# A nanobody against an unannotated Actinomycetes protein

The target is an unannotated protein from Actinomycetes, possibly a single domain of it.

Target sequence: MHQTSQDLPPQVGVVVAYSGADDETARSVAMHISFADPLYLAREDVPADEVEKERQIVTEITRQEGKPEAQIDKIVEGRLSAFYKQVALLEQDYARDDKQKVSKVLSDAGLKVSGFARFKVGA

Starting nanobody, numbered sequentially: QVQLQESGGGLVMTGGSLRLSCAVSGRSVGRLYVAWFRQAPGKEREFVSGMYFLSGETYSADSVKDRFTISRDKTKNTVYLQMNSLKPEDTAVYYCAAIRYPFFGAILEPKGLDYWGQGTQVTVSS

Modelled complex:
């Protein structure tokens, strides 16, 4: 298992734990993590109670937009699917090229990410 | 932290168009929800349109959804509001606002947003 560290001005660091040989691509993914700030590695890592909280928030937003009550459940499920793309690294569009998902960038490079951390460097 | 700077406001004739820009600076821009609010004279700030910066999911007030489009440029860390078919009732100061996910507030209300720009004036004349 390899690790890489990426410090970005002014004060964000990223460490990625990965297997594979393409260290340059791993550093590029660390830069993506610094920008995109994912909360979870995979869709499956998102806790069920957080999914339900998001569902309630999105439901209220959808009602406040004036959407017909009969359509709300369908709209919410569509919007909830987009939530995973916001918070899970492997579901995200790649910041350098949004025609690719992060998962494809990793697989094309022969990399498997096992974890990451994003932290404030300095104070 | 996060700083927001609006631009693109001005005077325009009824039926005209403007594009507002909100330049975002700071860390973790990808995890932001960014929204436009407006405040007409004598009225409270009201939600116009918002989006999750990374995913591109958008929300728009019913009164503007057919005329205004929110978008972003991830390479410039900028959110846009394209305003078409402008009417005198669109005259207002337009504010860019943001909050970082996760959040628990009502993001269609001003109190649900943490960061605010200084605003840009849009005036629509007859």

All structures and outcomes here were predicted by computation, not measured.

## Around the target's Glu54 and Gln86

We began with two changes, Y33R and L54V. The binder's Tyr33 had no consistent contact, while its Leu54 rested against the target's Ala36 and Gln92. This variant ranked far higher and became the parent sequence. Arg33 formed a salt bridge with the target's Glu54, and Val54 kept Ala36. The new charge pair seemed the likelier cause, though the changes came together.

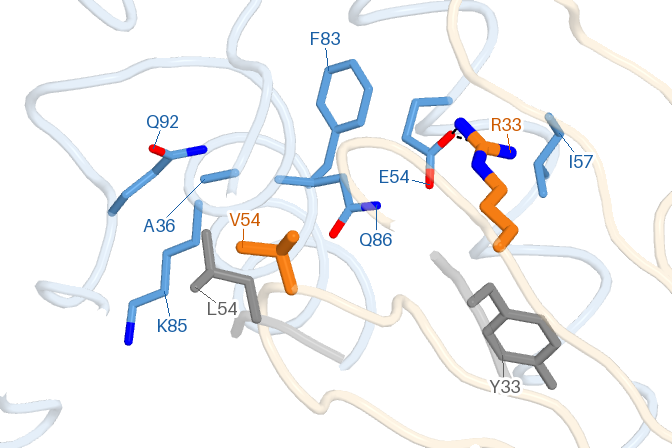
Y33R and L54V near the target's Glu54, Ala36 and Gln92, with old side chains gray, new ones orange and target residues blue. Only one of the repeated predictions is pictured each time, with dashes for its possible hydrogen bonds; the discussion ignores those that don't recur across predictions.

Next came Y52F, F104I and I107L. The binder's Tyr52 hydrogen-bonded to the target's Glu54 and touched Ala82, Phe83 and Gln86; Phe104 lay against the target's Glu50 and Lys53, and Ile107 against its Ile61. The combination ranked far lower. Leu107 added Ile57, but Phe52 kept only Gln86 and Ile104 had no lasting partner. Lost packing at either position could have been responsible.

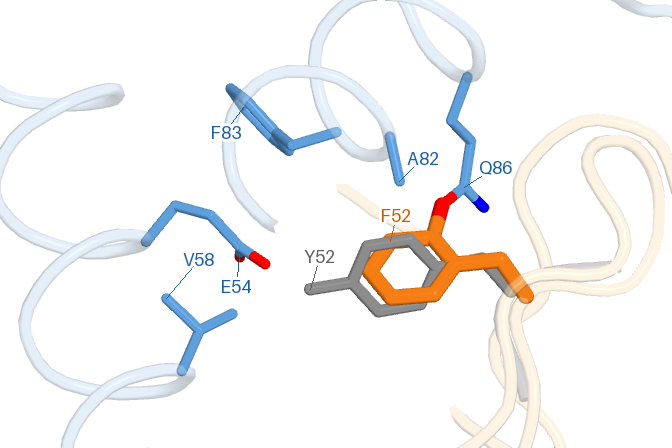
Y52F beside the target's Glu54, Ala82, Phe83 and Gln86.

Y101F removed a hydroxyl from the binder's Tyr101, which hydrogen-bonded to the target's Glu50 and touched Leu39, Phe83 and Val87. It ranked higher and was carried forward. Phe101 settled against Phe83, Gln86 and Val87, suggesting that this largely greasy patch suited a plain ring.

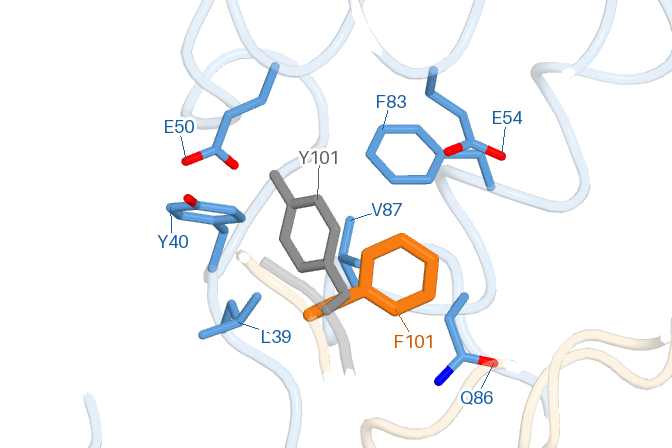
Y101F among the target's Leu39, Glu50, Phe83, Gln86 and Val87.

With R33H, histidine replaced the arginine paired with the target's Glu54. The ranking fell sharply. Shorter and mostly uncharged, His33 found no regular partner, which supported the importance of that salt bridge.

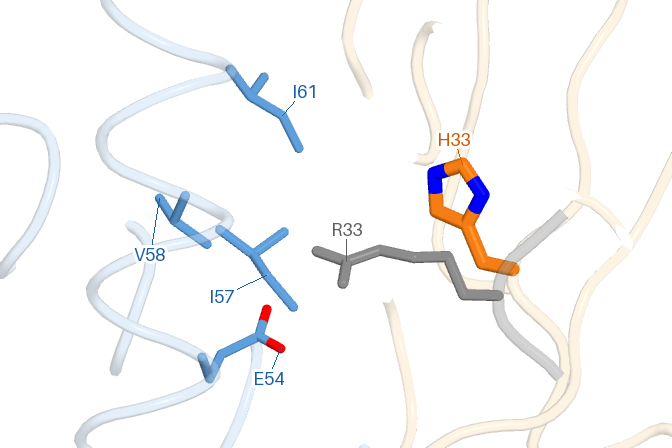
R33H near the target's Glu54 and Ile57.

## CDR2 and the target's Ala82

S55Y enlarged a binder serine that hydrogen-bonded to the target's Ala82 backbone and nestled against Lys85 and Gln86. This variant ranked far lower, and its binding mode could not be predicted reliably. There was probably too little room for a ring.

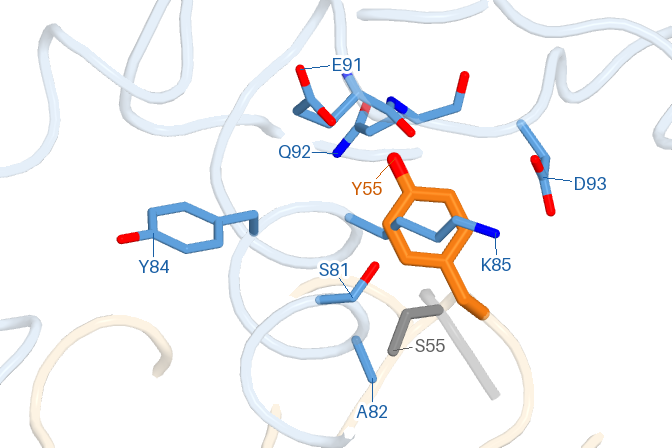
S55Y, overlaid on the earlier design's pose, near the target's Ala82 and Lys85.

Then we had V54L, T58K and I107V. The binder's Val54 touched the target's Ala36, with its backbone bonded to Gln86; Thr58 had no persistent contact, and Ile107 met the target's Ile61. Together they ranked higher, giving a new parent sequence. The restored Leu54 spanned Phe35, Ala36 and Gln92, whereas Lys58 only grazed Arg79, and Val107 brushed Ile57 and Ile61. Leucine's reach may have helped, but it was not tested alone.

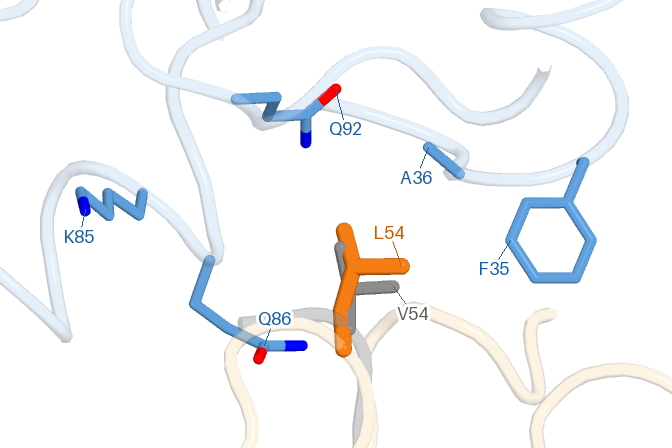
V54L beside the target's Phe35, Ala36 and Gln92.

Y52L exchanged the binder's tyrosine, still bonded to the target's Glu54 and touching Ala82, Phe83 and Gln86, for a smaller hydrophobe. The variant ranked higher and was kept. Leu52 retained only Ala82 and Gln86, but elsewhere the binder's Arg100 gained a salt bridge with the target's Asp37, Arg31 bonded to that residue's backbone, and the Lys58 backbone bonded to Arg79. Perhaps removing the ring let the loops seat better.

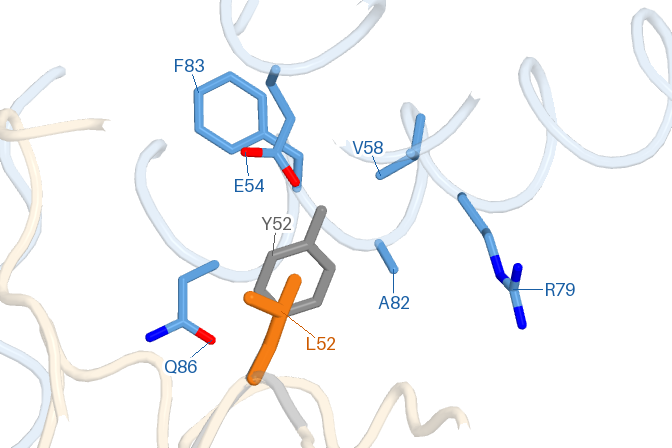
Y52L near the target's Glu54, Ala82, Phe83 and Gln86.

## The target's Asp37 loop and neighboring helices

P102M altered a CDR3 proline resting on the target's Leu39. It ranked well below the parent sequence. Met102 kept Leu39 and reached Glu50, yet the binder lost Arg100's salt bridge and Arg31's bond to the Asp37 backbone. Proline's rigidity may have held these loops in place.

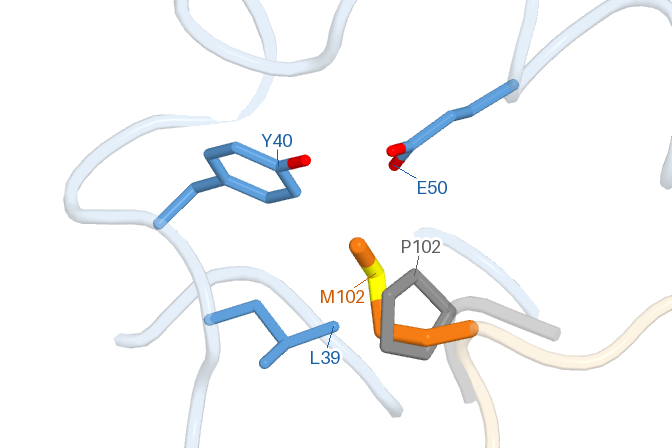
P102M beside the target's Leu39, Tyr40 and Glu50.

F53H and F101I changed two binder rings: Phe53 only skimmed the target's Gln86, while Phe101 covered Phe83, Gln86 and Val87. The pair ranked far lower, with no dependable model of the complex. Isoleucine may have covered that patch poorly, although histidine could also have been at fault.

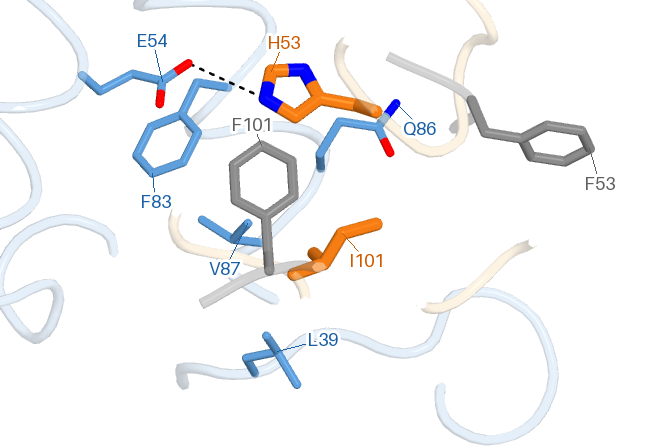
F101I and F53H with the target's Phe83, Gln86 and Val87.

S28E put an acid where the binder's serine hydrogen-bonded to the target's Asp37. The ranking barely moved, and the parent sequence stayed. Glu28 formed a salt bridge with the target's Lys120 but sat near the negative Asp37, so attraction and repulsion plausibly cancelled.

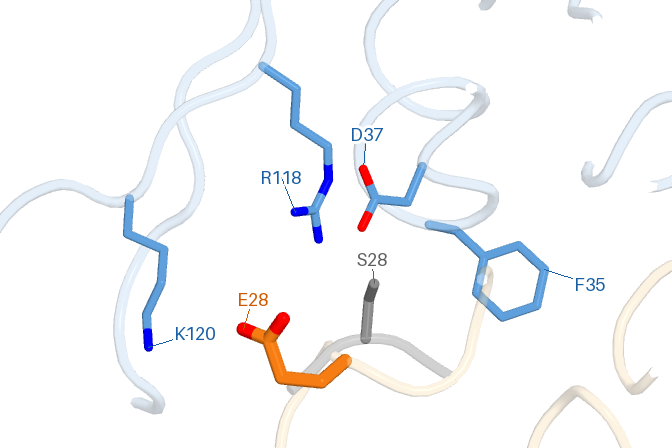
S28E near the target's Asp37, Arg118 and Lys120.

F104Y added a hydroxyl to the binder ring lying across the target's Glu50, Lys53, Glu54, Ile57 and Phe83. This ranked about level and was not adopted. Tyr104 preserved most of the packing and hydrogen-bonded to Glu50, a bond that may merely have replaced one to water.

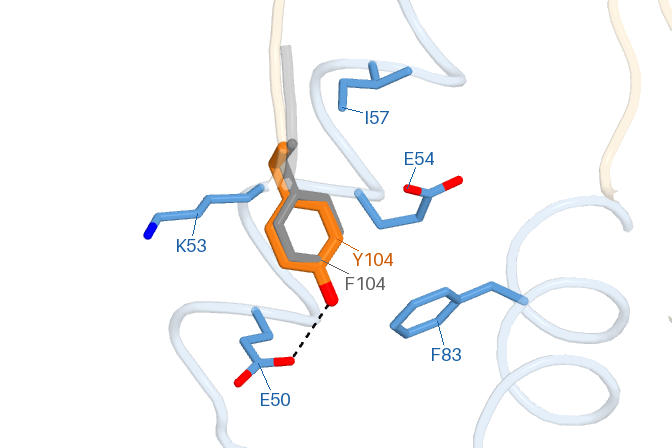
F104Y against the target's Glu50, Lys53, Ile57 and Phe83.

## Around the target's Ile61 and Arg79

In Y59Q, the binder tyrosine leaning on the target's Ile61 became glutamine. The variant ranked far lower, and its placement was uncertain. A flexible, polar side chain was presumably poor cover for isoleucine.

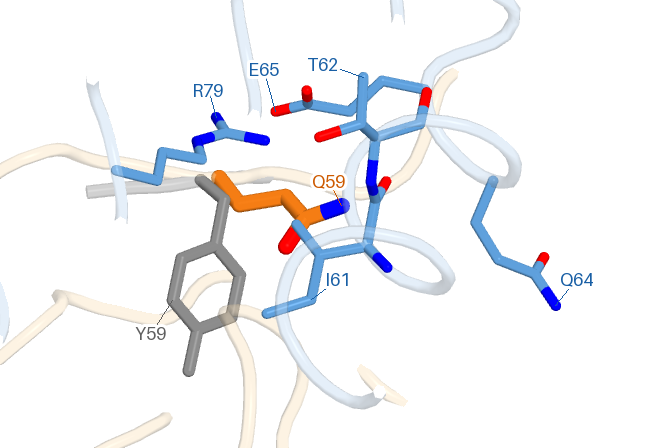
Y59Q, overlaid on the earlier design's pose, near the target's Ile61, Glu65 and Arg79.

R33N, F101L and G105Y arrived together. The binder's Arg33 paired with the target's Glu54, Phe101 sat on the Phe83 patch, and Gly105 lightly touched Ile57. This set also ranked far lower and yielded no trustworthy pose. Losing the charge, losing the ring or crowding the glycine site could each have explained it.

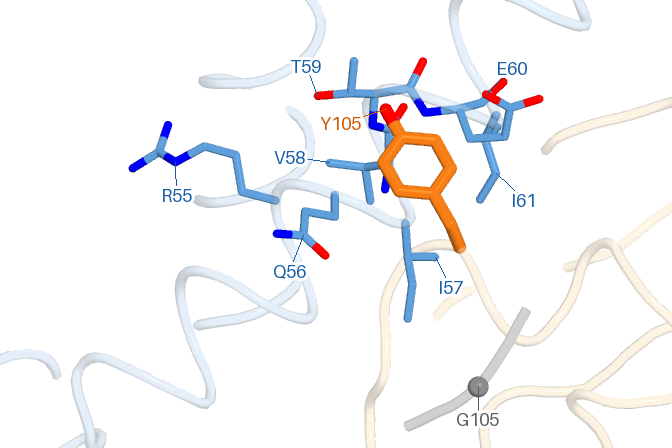
G105Y, overlaid on the earlier design's pose, near the target's Ile57 and Ile61.

L52T, S55Q and K58L all fell in CDR2. Leu52 touched the target's Ala82 and Gln86, Ser55 also met Ala82, and the backbones of Ser55 and Lys58 bonded to the target's Gln86 and Arg79, respectively. The result ranked much lower, without a credible docking arrangement. Glutamine may have crowded position 55, as tyrosine seemingly had, but the effects were inseparable.

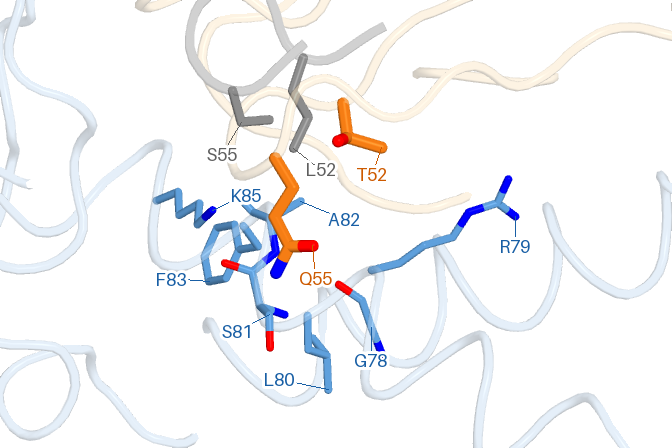
S55Q and L52T, overlaid on the earlier design's pose, near the target's Arg79, Ala82 and Lys85.

L108P replaced a binder leucine packed against the target's Glu60, Ile61 and Gln64. Its ranking dropped steeply. Pro108 made no sustained contact, probably because it lacked leucine's reach and constrained the backbone.

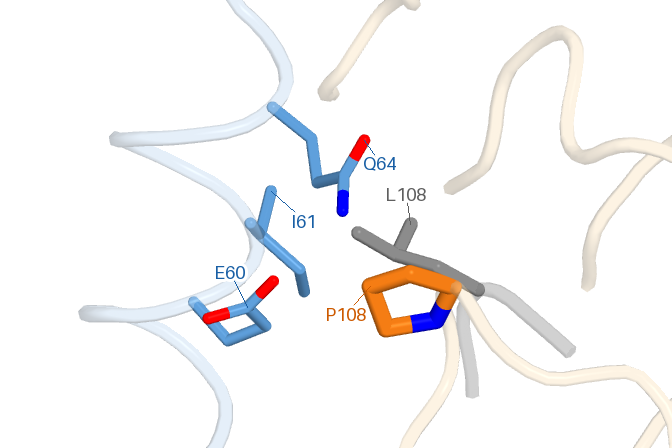
L108P beside the target's Glu60, Ile61 and Gln64.

## CDR1, CDR2 and the target's Phe35 region

S28M was paired with L52Y. The binder's Ser28 hydrogen-bonded to the target's Asp37, and Leu52 met Ala82 and Gln86. This variant ranked far below the parent sequence. Met28 only grazed Asp37 and Arg118; Tyr52 recovered its bond to the target's Glu54, while the binder's Arg100 lost Asp37. That fitted the earlier preference for leucine, though methionine may have contributed.

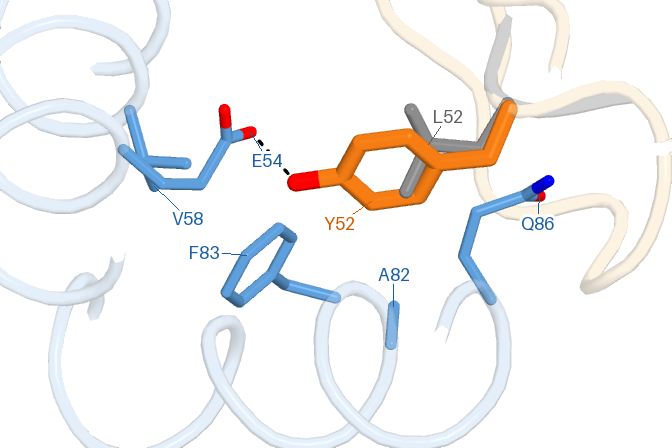
L52Y near the target's Glu54, Ala82, Phe83 and Gln86.

L54Y put a ring where the binder's leucine touched the target's Phe35, Ala36, Gln86 and Gln92. It ranked about the same and was set aside. Tyr54 reached the target's His32 and bonded to the Asp93 backbone, while the binder's Lys58 lost its bond to Arg79. The site apparently accepted bulk without rewarding it.

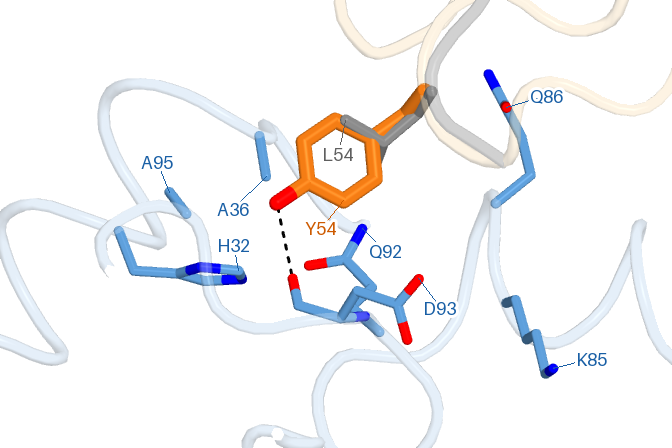
L54Y among the target's His32, Ala36, Gln92 and Asp93.

V29P changed a binder valine that just brushed the target's Phe35. The ranking was essentially unchanged, so the parent sequence remained. Pro29 had no stable contact, and the binder's Ser28 switched its hydrogen bond from Asp37 to the Phe35 backbone. Valine had probably contributed little.

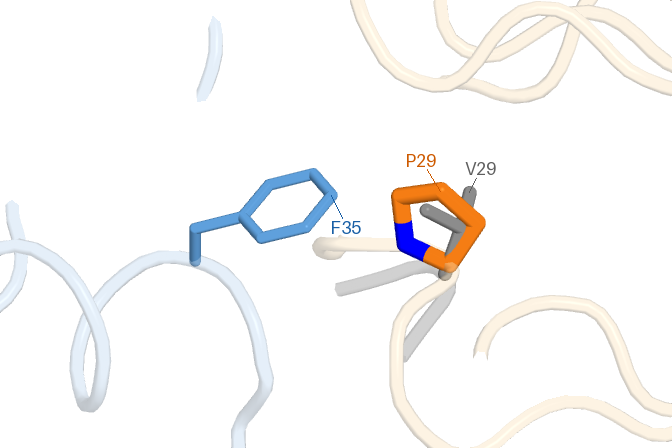
V29P beside the target's Phe35.

## The whole interface

The best design was the one produced by Y52L, carrying Y33R, Y52L, T58K, Y101F and I107V. It ranked far higher than the start, with a confidently predicted interface.

Final sequence: QVQLQESGGGLVMTGGSLRLSCAVSGRSVGRLRVAWFRQAPGKEREFVSGMLFLSGEKYSADSVKDRFTISRDKTKNTVYLQMNSLKPEDTAVYYCAAIRFPFFGAVLEPKGLDYWGQGTQVTVSS

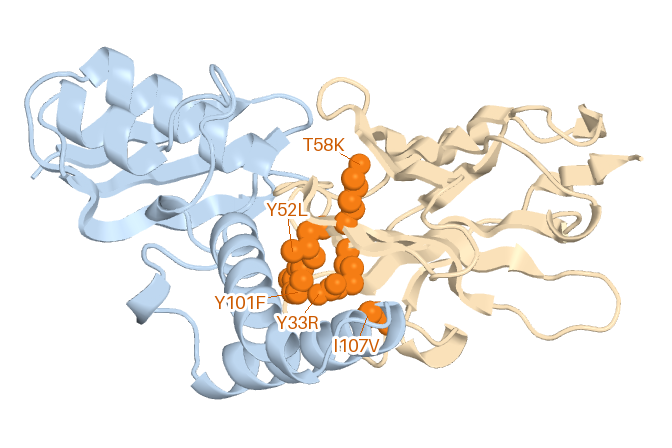
The final complex, with the target pale blue, the binder pale orange and side chains differing from the start as orange spheres.

So what did this target want? The predictions favored a long, positive side chain at binder position 33, facing the target's Glu54, and arginines at 31 and 100 beside its Asp37. They favored hydrophobic cover on the helices: Phe101 on the target's Phe83 and Val87, an aromatic ring at 104 over its Ile57, and Tyr59 and Leu108 on its Ile61. In the binder's CDR2, they preferred leucine at 52 and a small serine at 55, with leucine or tyrosine at 54 and backbone hydrogen bonds to the target's Gln86.

The predictions argued against removing Arg33's charge, enlarging Ser55, replacing Pro102, or giving up the packing of Tyr59 or Leu108. Extra hydrogen bonds from tyrosines at binder positions 52, 54, 101 and 104 brought no predicted advantage.